Redesigning a two-helix minibinder against formate dehydrogenase

The target is formate dehydrogenase from Gammaproteobacteria, possibly a single domain of it.

Target sequence: MTKESTAHLVKMINQIAANCPCQDDPAAVTQATTNHIHKFWAHSMKEDIVAYLESGGEGLSPAAVEAIRALESSLKHIL
Starting binder: QDLENELIELSFEMYEFSLVIQKKKGSKEAKEAKKFFNDASEELEALNAEYLEAEEEEGVSEEEKRRLKRRLKRRARRMKRRLRRMKRKLKQ

Backbone model:
């Protein structure tokens, strides 16, 4: 994906994390954000946001960063 | 691009809808909304699968790809409008 289309992914994951009602429980925010993306984002979009974080992740909120790290671990745990 | 944005926006609309369902838990309206949410989930899964297939398909002309993407965009937009309508009704 291009930087322009990845910018939209960044916006959406930041908003998902920010809108979680469980803000006083960072682990719950991470879990809810990761679960939503894992279930409802196309696989290529999940790969794109993981790659974006690996390349520096500019613009990702701390909660979004944690959610993407959990997503990456989930994707690698296929065995 | 435009299709990818529509799909991500649809996913976000479903997320917001799920939060409203959670706030209204236990009501008849929330139970009906949950059934609709399950329908929307199946539609989004189908749209994501067709989107990925369209990107990987060989032997399909660029015109046919554009036609497919326009159909998928319309389906995504229709579901987003339905989710927004149902969300407004549920909040009332």
């Amino acid at each position: 994906m291009t930087k322009e289309s990845t910018a939209h992914l960044v916006k959406m994951i930041n908003q998902i994390a920010a809108n979680c009602p469980c803000q006083d429980d960072p682990a719950a925010v991470t879990q809810a954000t990761t679960n939503h993306i894992h279930k409802f984002w196309a696989h290529s979009m999940k790969e794109d946001i993981v790659a974006y974080l690996e390349s520096g992740g500019e613009g990702l909120s701390p909660a979004a960063v944690e959610a993407i790290r959990a997503l990456e671990s989930s994707l690698k745990h296929i065995l | 691009q435009d299709l990818e944005n529509e799909l991500i926006e649809l996913s976000f609309e479903m997320y917001e809808f799920s939060l409203v369902i959670q706030k209204k838990k236990g009501s008849k309206e929330a139970k009906e909304a949950k059934k609709f949410f399950n329908d929307a989930s199946e539609e989004l899964e189908a749209l994501n699968a067709e989107y990925l297939e369209a990107e990987e398909e060989e032997g399909v002309s660029e015109e046919e790809k554009r036609r497919l993407k326009r159909r998928l965009k319309r389906r995504a937009r229709r579901m987003k409008r339905r989710l927004r309508r149902m969300k407004r009704k549920l909040k009332q």

Every structure and every outcome described here is a computed prediction; nothing has been measured in a laboratory.

1. The first variant carries three substitutions in the binder's first helix: phenylalanine 12 to glutamate, valine 20 to alanine and glutamine 22 to arginine. In the template, which is the starting design, Phe12 lies against the target's Met12, Gln15 and Ile16, Val20 has no consistent contact, and Gln22 only grazes Pro21. Together the changes are predicted to be harmless, neither better nor worse, and the template stays as it is. Glu12 gives up Gln15 and Ile16 but hydrogen-bonds to the target's His8, while Arg22 hydrogen-bonds to the backbone of Asn19. These polar contacts probably offset the lost hydrophobic ones, including those of the binder's Glu4 and Leu7 with Met45.

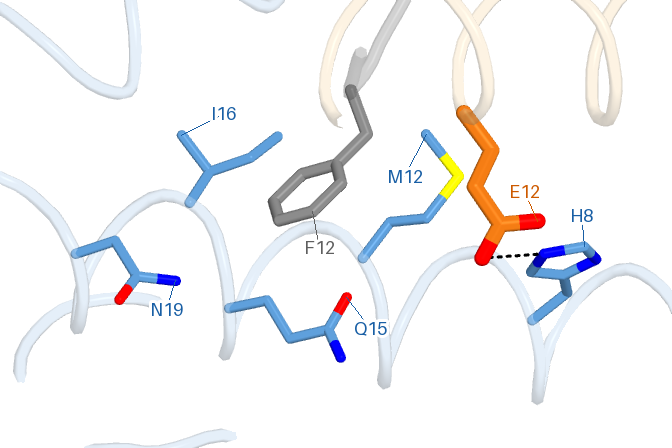
Close-up of phenylalanine 12 to glutamate, with the old side chain in gray, the new one in orange and the target's His8, Met12, Gln15, Ile16 and Asn19 in blue. The close-ups each come from a single predicted structure, whose polar contacts are dashed; the text counts only contacts that most of the models share.

2. Next come glutamate 9 to aspartate, phenylalanine 12 to histidine and glutamate 55 to arginine. Glu9, on helix 1, hydrogen-bonds to the target's His8 and rests against it; Phe12 has the contacts described above; Glu55, on helix 2, touches nothing consistently. This variant comes out behind in the prediction, so the template is kept. Asp9 retains the hydrogen bond but not the broader contact, perhaps because its side chain is shorter. His12 keeps Met12 and hydrogen-bonds to Gln15, but loses Ile16. Arg55 gains a hydrogen bond to Ser44, which does not rescue the set.

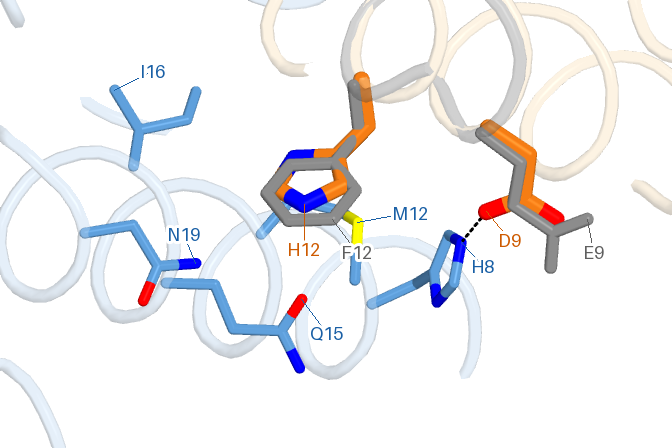
Close-up of phenylalanine 12 to histidine and glutamate 9 to aspartate, with the target's His8, Met12, Gln15, Ile16 and Asn19.

3. Isoleucine 8 to leucine is paired with glutamine 22 to phenylalanine. Ile8 is a central hydrophobic residue of helix 1, set among the target's His8, Leu9, Met12, Trp41 and Met45, while Gln22 grazes Pro21. The prediction shows no real change, and the template stands. Leu8 touches the same five residues, as might be expected of a side chain so similar in size and polarity. Phe22 now sits firmly against Pro21, but contacts to Met45 from Glu4 and Leu7 disappear.

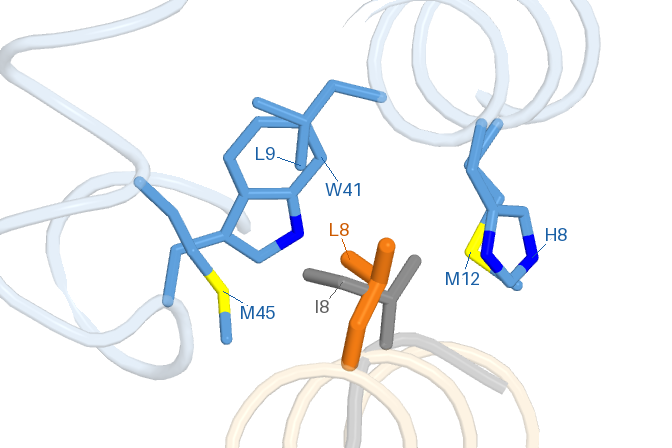
Close-up of isoleucine 8 to leucine, with the target's His8, Leu9, Met12, Trp41 and Met45.

4. This variant combines phenylalanine 12 to tyrosine with two substitutions on helix 2, phenylalanine 37 to tyrosine and leucine 44 to glutamate. In the template, Phe37 and Leu44 both rest against the target's Phe40. The combination is predicted to be very harmful: the model no longer settles on a reliable binding arrangement, so there are no new contacts to interpret. Placing a negative charge where Leu44 met an aromatic ring may contribute, but the three changes cannot be separated. The template is unchanged.

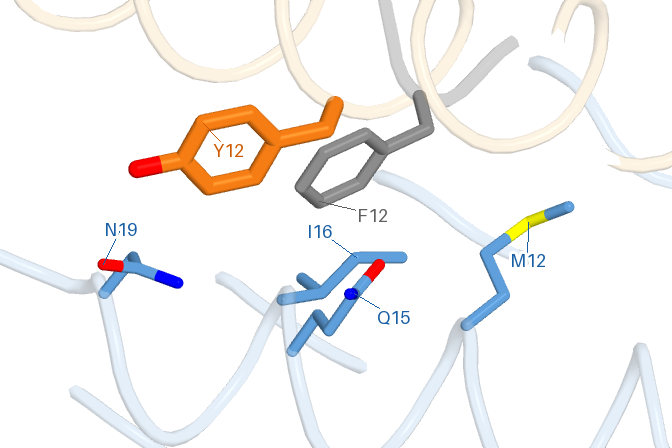
Close-up of phenylalanine 12 to tyrosine, with the target's Met12, Gln15, Ile16 and Asn19.

5. Isoleucine 8 to methionine, phenylalanine 12 to glutamate and leucine 52 to tyrosine are tried together. Leu52, on helix 2, lies against the target's Ala42 in the template; Ile8 and Phe12 are as before. The variant falls behind in the prediction and is not carried forward. The binder shifts on the target. Met8 reaches Ser5 but loses Met12 and Trp41, Glu12 again bonds to His8, and Tyr52 moves to His43. Since glutamate 12 was harmless in the first variant, the loss more likely involves Met8, Tyr52 or both.

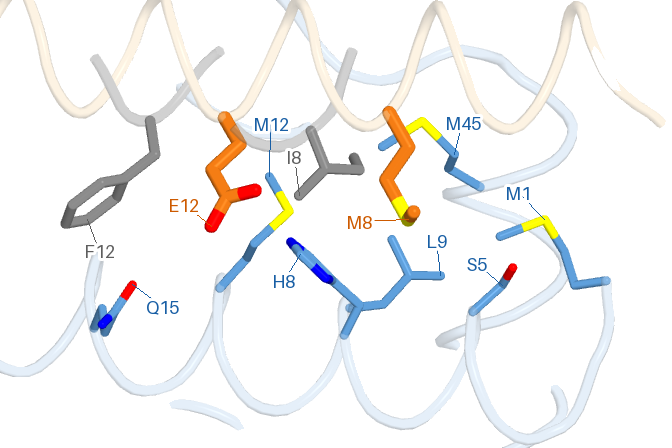
Close-up of isoleucine 8 to methionine and phenylalanine 12 to glutamate, with the target's Met1, Ser5, His8, Leu9, Met12, Gln15 and Met45.

6. Here glutamine 1 becomes tyrosine, phenylalanine 12 becomes arginine and leucine 44 becomes methionine. Gln1, in the loop before helix 1, only grazes the target's Thr2 and Ser5, whereas Phe12 and Leu44 make the hydrophobic contacts already described. The result is far behind the template, which remains in place. No dependable arrangement is predicted, so the contacts cannot say which substitution does the damage.

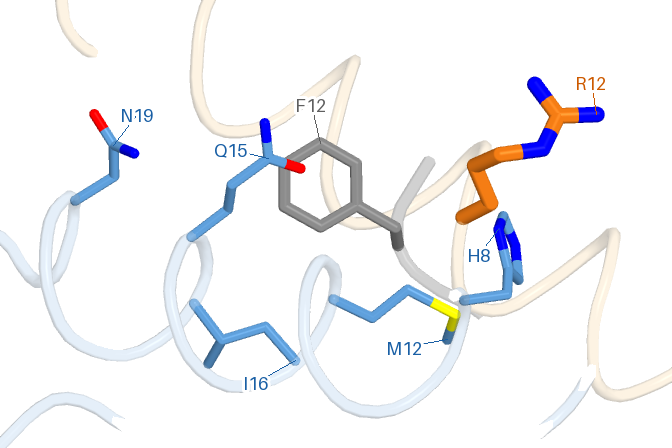
Close-up of phenylalanine 12 to arginine, with the target's His8, Met12, Gln15, Ile16 and Asn19.

7. Methionine 14 to proline joins leucine 52 to isoleucine. Met14, on helix 1, rests against the target's Phe40, and Leu52 against Ala42. The pair is predicted to be severely harmful, with no trustworthy pose, and the template does not change. Proline disrupts helices, so Pro14 is the likelier culprit, though leucine 52 to isoleucine was not tested alone.

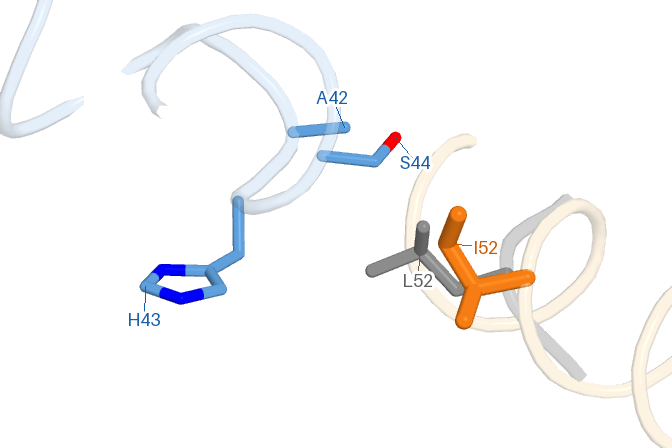
Close-up of leucine 52 to isoleucine, with the variant laid onto the earlier design's pose and the target's Ala42, His43 and Ser44 shown.

8. Three helix 1 residues change: glutamate 4 to aspartate, phenylalanine 12 to glutamate and tyrosine 15 to phenylalanine. Glu4 touches the target's Met45. Tyr15 hydrogen-bonds to the backbone of Ile16 and Cys20 and also lies against Ile16 and His36. This variant comes out ahead in the prediction, and all three substitutions enter the template. Asp4 hydrogen-bonds to Ser44 and touches Met1, Glu12 bonds to His8, and Phe15 contacts Gln15, Ile16, Asn19 and His36. Phe15 loses the tyrosine's hydrogen bonds, and its wider nonpolar contact may make up for them. The benefit belongs to the set, not to any one member.

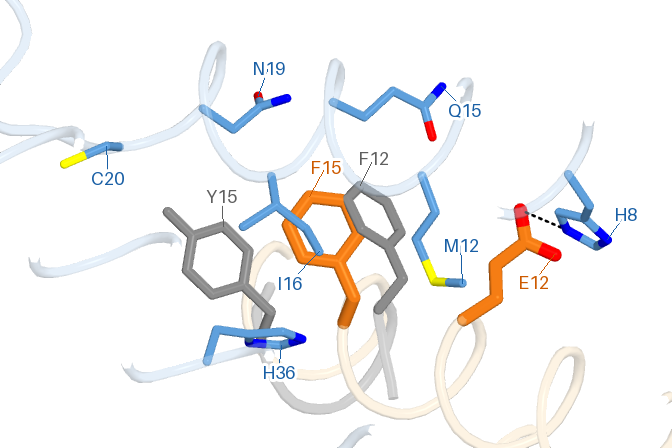
Close-up of tyrosine 15 to phenylalanine and phenylalanine 12 to glutamate, with the target's His8, Met12, Gln15, Ile16, Asn19, Cys20 and His36.

9. On the new template, leucine 19 to asparagine is combined with asparagine 48 to methionine. Leu19, on helix 1, lies against the target's Asn19; the binder's Asn48, on helix 2, hydrogen-bonds to the backbone of Phe40 and touches Ala42. A large loss is predicted, without a reliable pose, and neither substitution is kept. Methionine cannot replace the hydrogen bond from Asn48's side chain, which may be part of the reason.

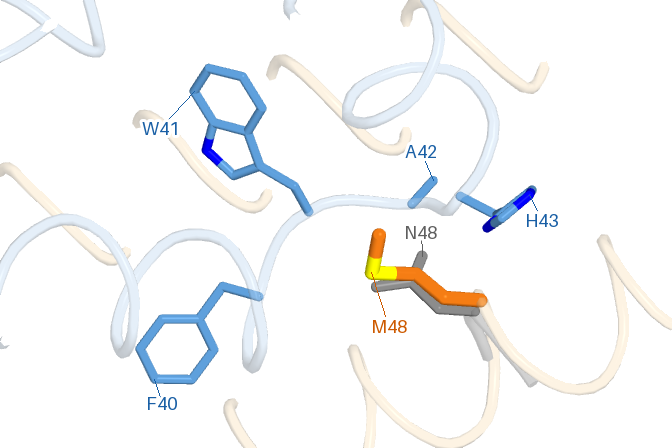
Close-up of asparagine 48 to methionine, with the variant laid onto the earlier design's pose and the target's Phe40, Trp41, Ala42 and His43 shown.

10. Serine 11 to alanine comes with glutamine 22 to arginine, both on helix 1. Ser11 touches the target's Met12 and hydrogen-bonds to the backbone of Phe40, while Gln22 still only grazes Pro21. The pair is predicted to be helpful, and both join the template. Ala11 keeps Met12 but gives up the hydrogen bond. Arg22 hydrogen-bonds to the backbone of Asn19 and rests against Pro21. The longer arginine probably secures this edge better, though the share owed to each substitution is unknown.

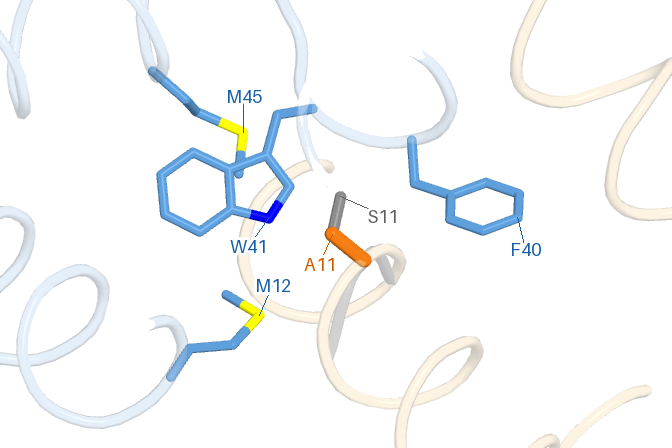
Close-up of serine 11 to alanine, with the target's Met12, Phe40, Trp41 and Met45.

11. Alanine 11 to glycine is joined by two helix 2 substitutions, glutamate 45 to aspartate and tyrosine 51 to leucine. Ala11 rests against the target's Met12; Glu45 and Tyr51 only brush Lys39 and Ser44. The variant drops far behind, leaving the template intact. Gly11 makes only fleeting contact with Met12 and His36, Leu51 touches nothing consistently, and Asp4 loses its bond to Ser44. Glycine removes a methyl group and loosens helices, a plausible but unisolated cause.

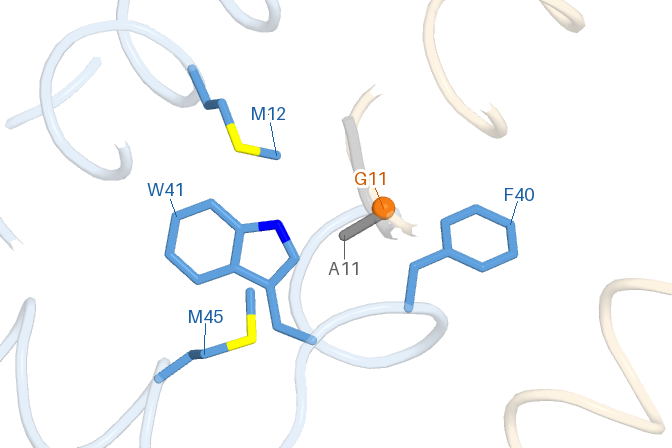
Close-up of alanine 11 to glycine, with the target's Met12, Phe40, Trp41 and Met45.

12. Glutamate 12 to serine, glutamate 45 to leucine and leucine 52 to proline make up the next variant. Glu12 hydrogen-bonds to the target's His8 and lies against His8 and Met12, Glu45 brushes Lys39, and Leu52 now touches His43. The set is predicted to be strongly harmful and is dropped. Ser12 only skims Met12, Pro52 loses His43, and the contacts from Asp4 to Ser44 and Phe37 to Phe40 vanish. A short serine and a helix-breaking proline could each contribute.

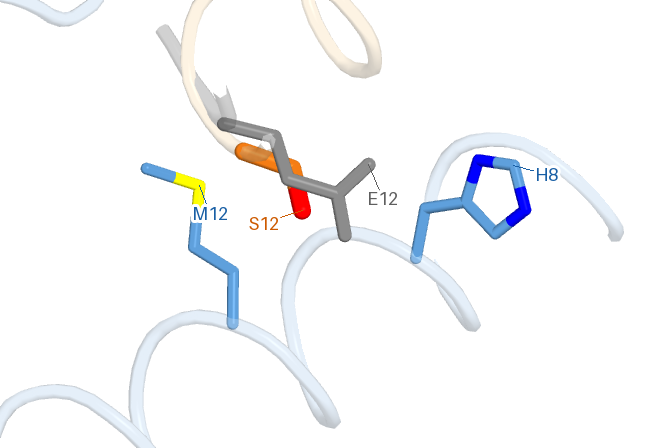
Close-up of glutamate 12 to serine, with the target's His8 and Met12.

13. Helix 2 alone changes here: serine 41 to valine, glutamate 45 to glutamine and leucine 52 to threonine. Ser41 sits against the target's Phe40; Glu45 and Leu52 are as in the previous variant. The prediction is essentially level with the template, which is retained. Val41 keeps Phe40, and Gln45 hydrogen-bonds to the backbone of Lys39, while Thr52 only skims His43. The new hydrogen bond may balance the weaker contact at position 52.

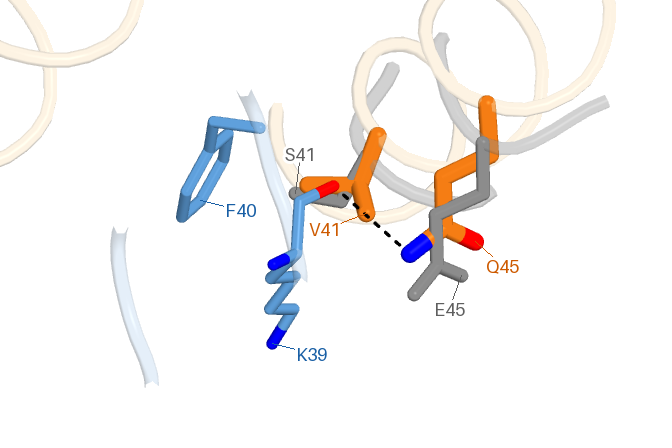
Close-up of serine 41 to valine and glutamate 45 to glutamine, with the target's Lys39 and Phe40.

14. Isoleucine 8 to methionine returns, now with phenylalanine 15 to histidine. In this template Ile8 touches the target's Met1, Ser5, His8, Leu9 and Met45, and Phe15 spans Gln15, Ile16, Asn19 and His36. The two changes together are predicted to be very harmful, so both are discarded. Met8 loses only Met1, whereas His15 loses Asn19 and His36. Histidine is smaller and more polar than phenylalanine, which may suit this largely nonpolar contact poorly.

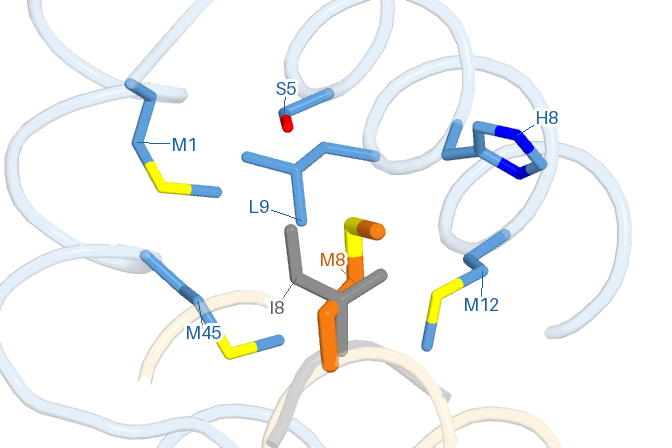
Close-up of isoleucine 8 to methionine, with the target's Met1, Ser5, His8, Leu9, Met12 and Met45.

15. Glutamate 12 to proline is paired with leucine 19 to isoleucine. Glu12 holds the target's His8 and Met12, and Leu19 lies against Asn19. The variant lands far behind in the prediction, and the template persists. Pro12 still touches Met12 but loses His8, and Ile8 also parts from Ser5 and His8. Ile19 keeps its contact with Asn19, so proline's disruption of the helix is the more likely problem.

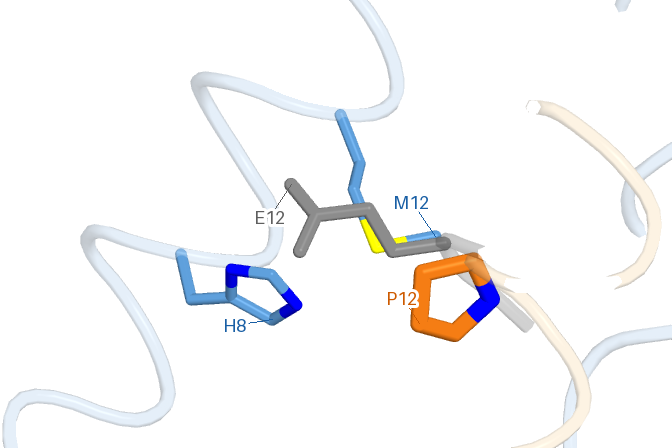
Close-up of glutamate 12 to proline, with the target's His8 and Met12.

16. Last come glutamate 12 to tyrosine and glutamate 45 to asparagine. Glu12's contacts are those just described, and Glu45 brushes the target's Lys39. This pair too is predicted to do great harm, and the template is final. Tyr12 touches Met12, Gln15 and Ile16 but loses the hydrogen bond to His8, while Asn45 only skims Lys39 and Phe40. Asp4 and Ile8 also lose contacts. The missing hydrogen bond may matter, but the contacts do not fully explain so large a drop.

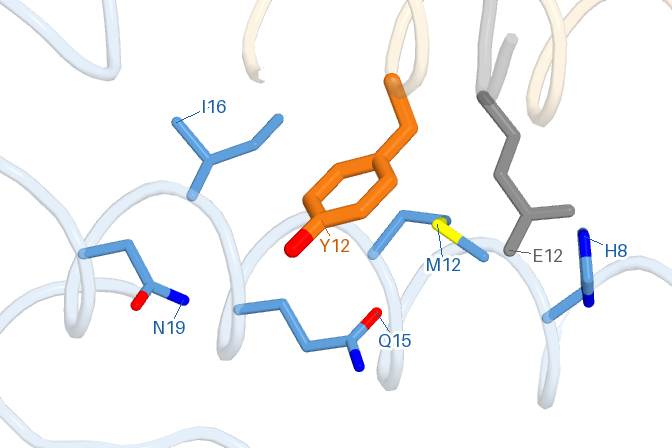
Close-up of glutamate 12 to tyrosine, with the target's His8, Met12, Gln15, Ile16 and Asn19.

The best design overall is the variant from the tenth trial. It differs from the start by aspartate 4, alanine 11, glutamate 12, phenylalanine 15 and arginine 22, and it is predicted to be better than the start.

Final binder: QDLDNELIELAEEMFEFSLVIRKKKGSKEAKEAKKFFNDASEELEALNAEYLEAEEEEGVSEEEKRRLKRRLKRRARRMKRRLRRMKRKLKQ

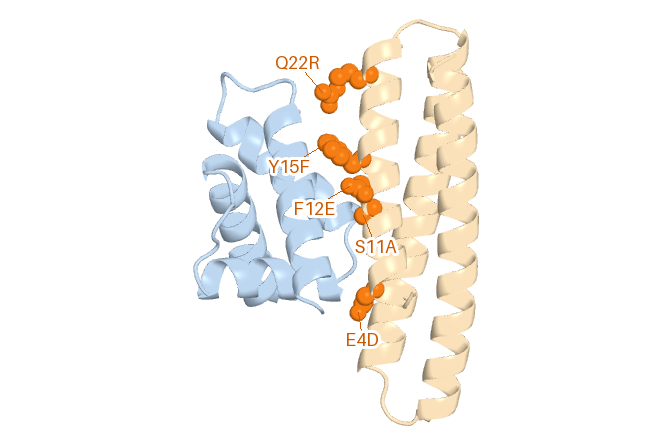
The whole final complex, with the target in pale blue, the binder in pale orange and the side chains that differ from the start as orange spheres.

What this target wants, as far as the predictions go, is a binder with a nonpolar core and a few well-placed polar contacts. On helix 1, they favor a branched nonpolar residue at position 8: leucine was tolerated in place of isoleucine, while methionine appeared only in losing sets. Position 15 favors phenylalanine against the target's Ile16 and His36. Position 12 favors glutamate, which bonds to His8; once it was in the template, serine, proline and tyrosine all fell far behind, though always alongside another change. Aspartate 4, alanine 11 and arginine 22 belong to winning sets, but their separate contributions are unproven.

On helix 2, the target's Phe40 is met by Phe37, Ser41 and Leu44. Valine is tolerated at 41, while both sets that altered Leu44 failed badly. Asn48, bonded to the backbone of Phe40, is best left alone, although its only replacement came with a change at Leu19. Position 45 seems more forgiving, with glutamine accepted. Above all, the predictions favor avoiding proline within either helix: every set containing one fell far behind.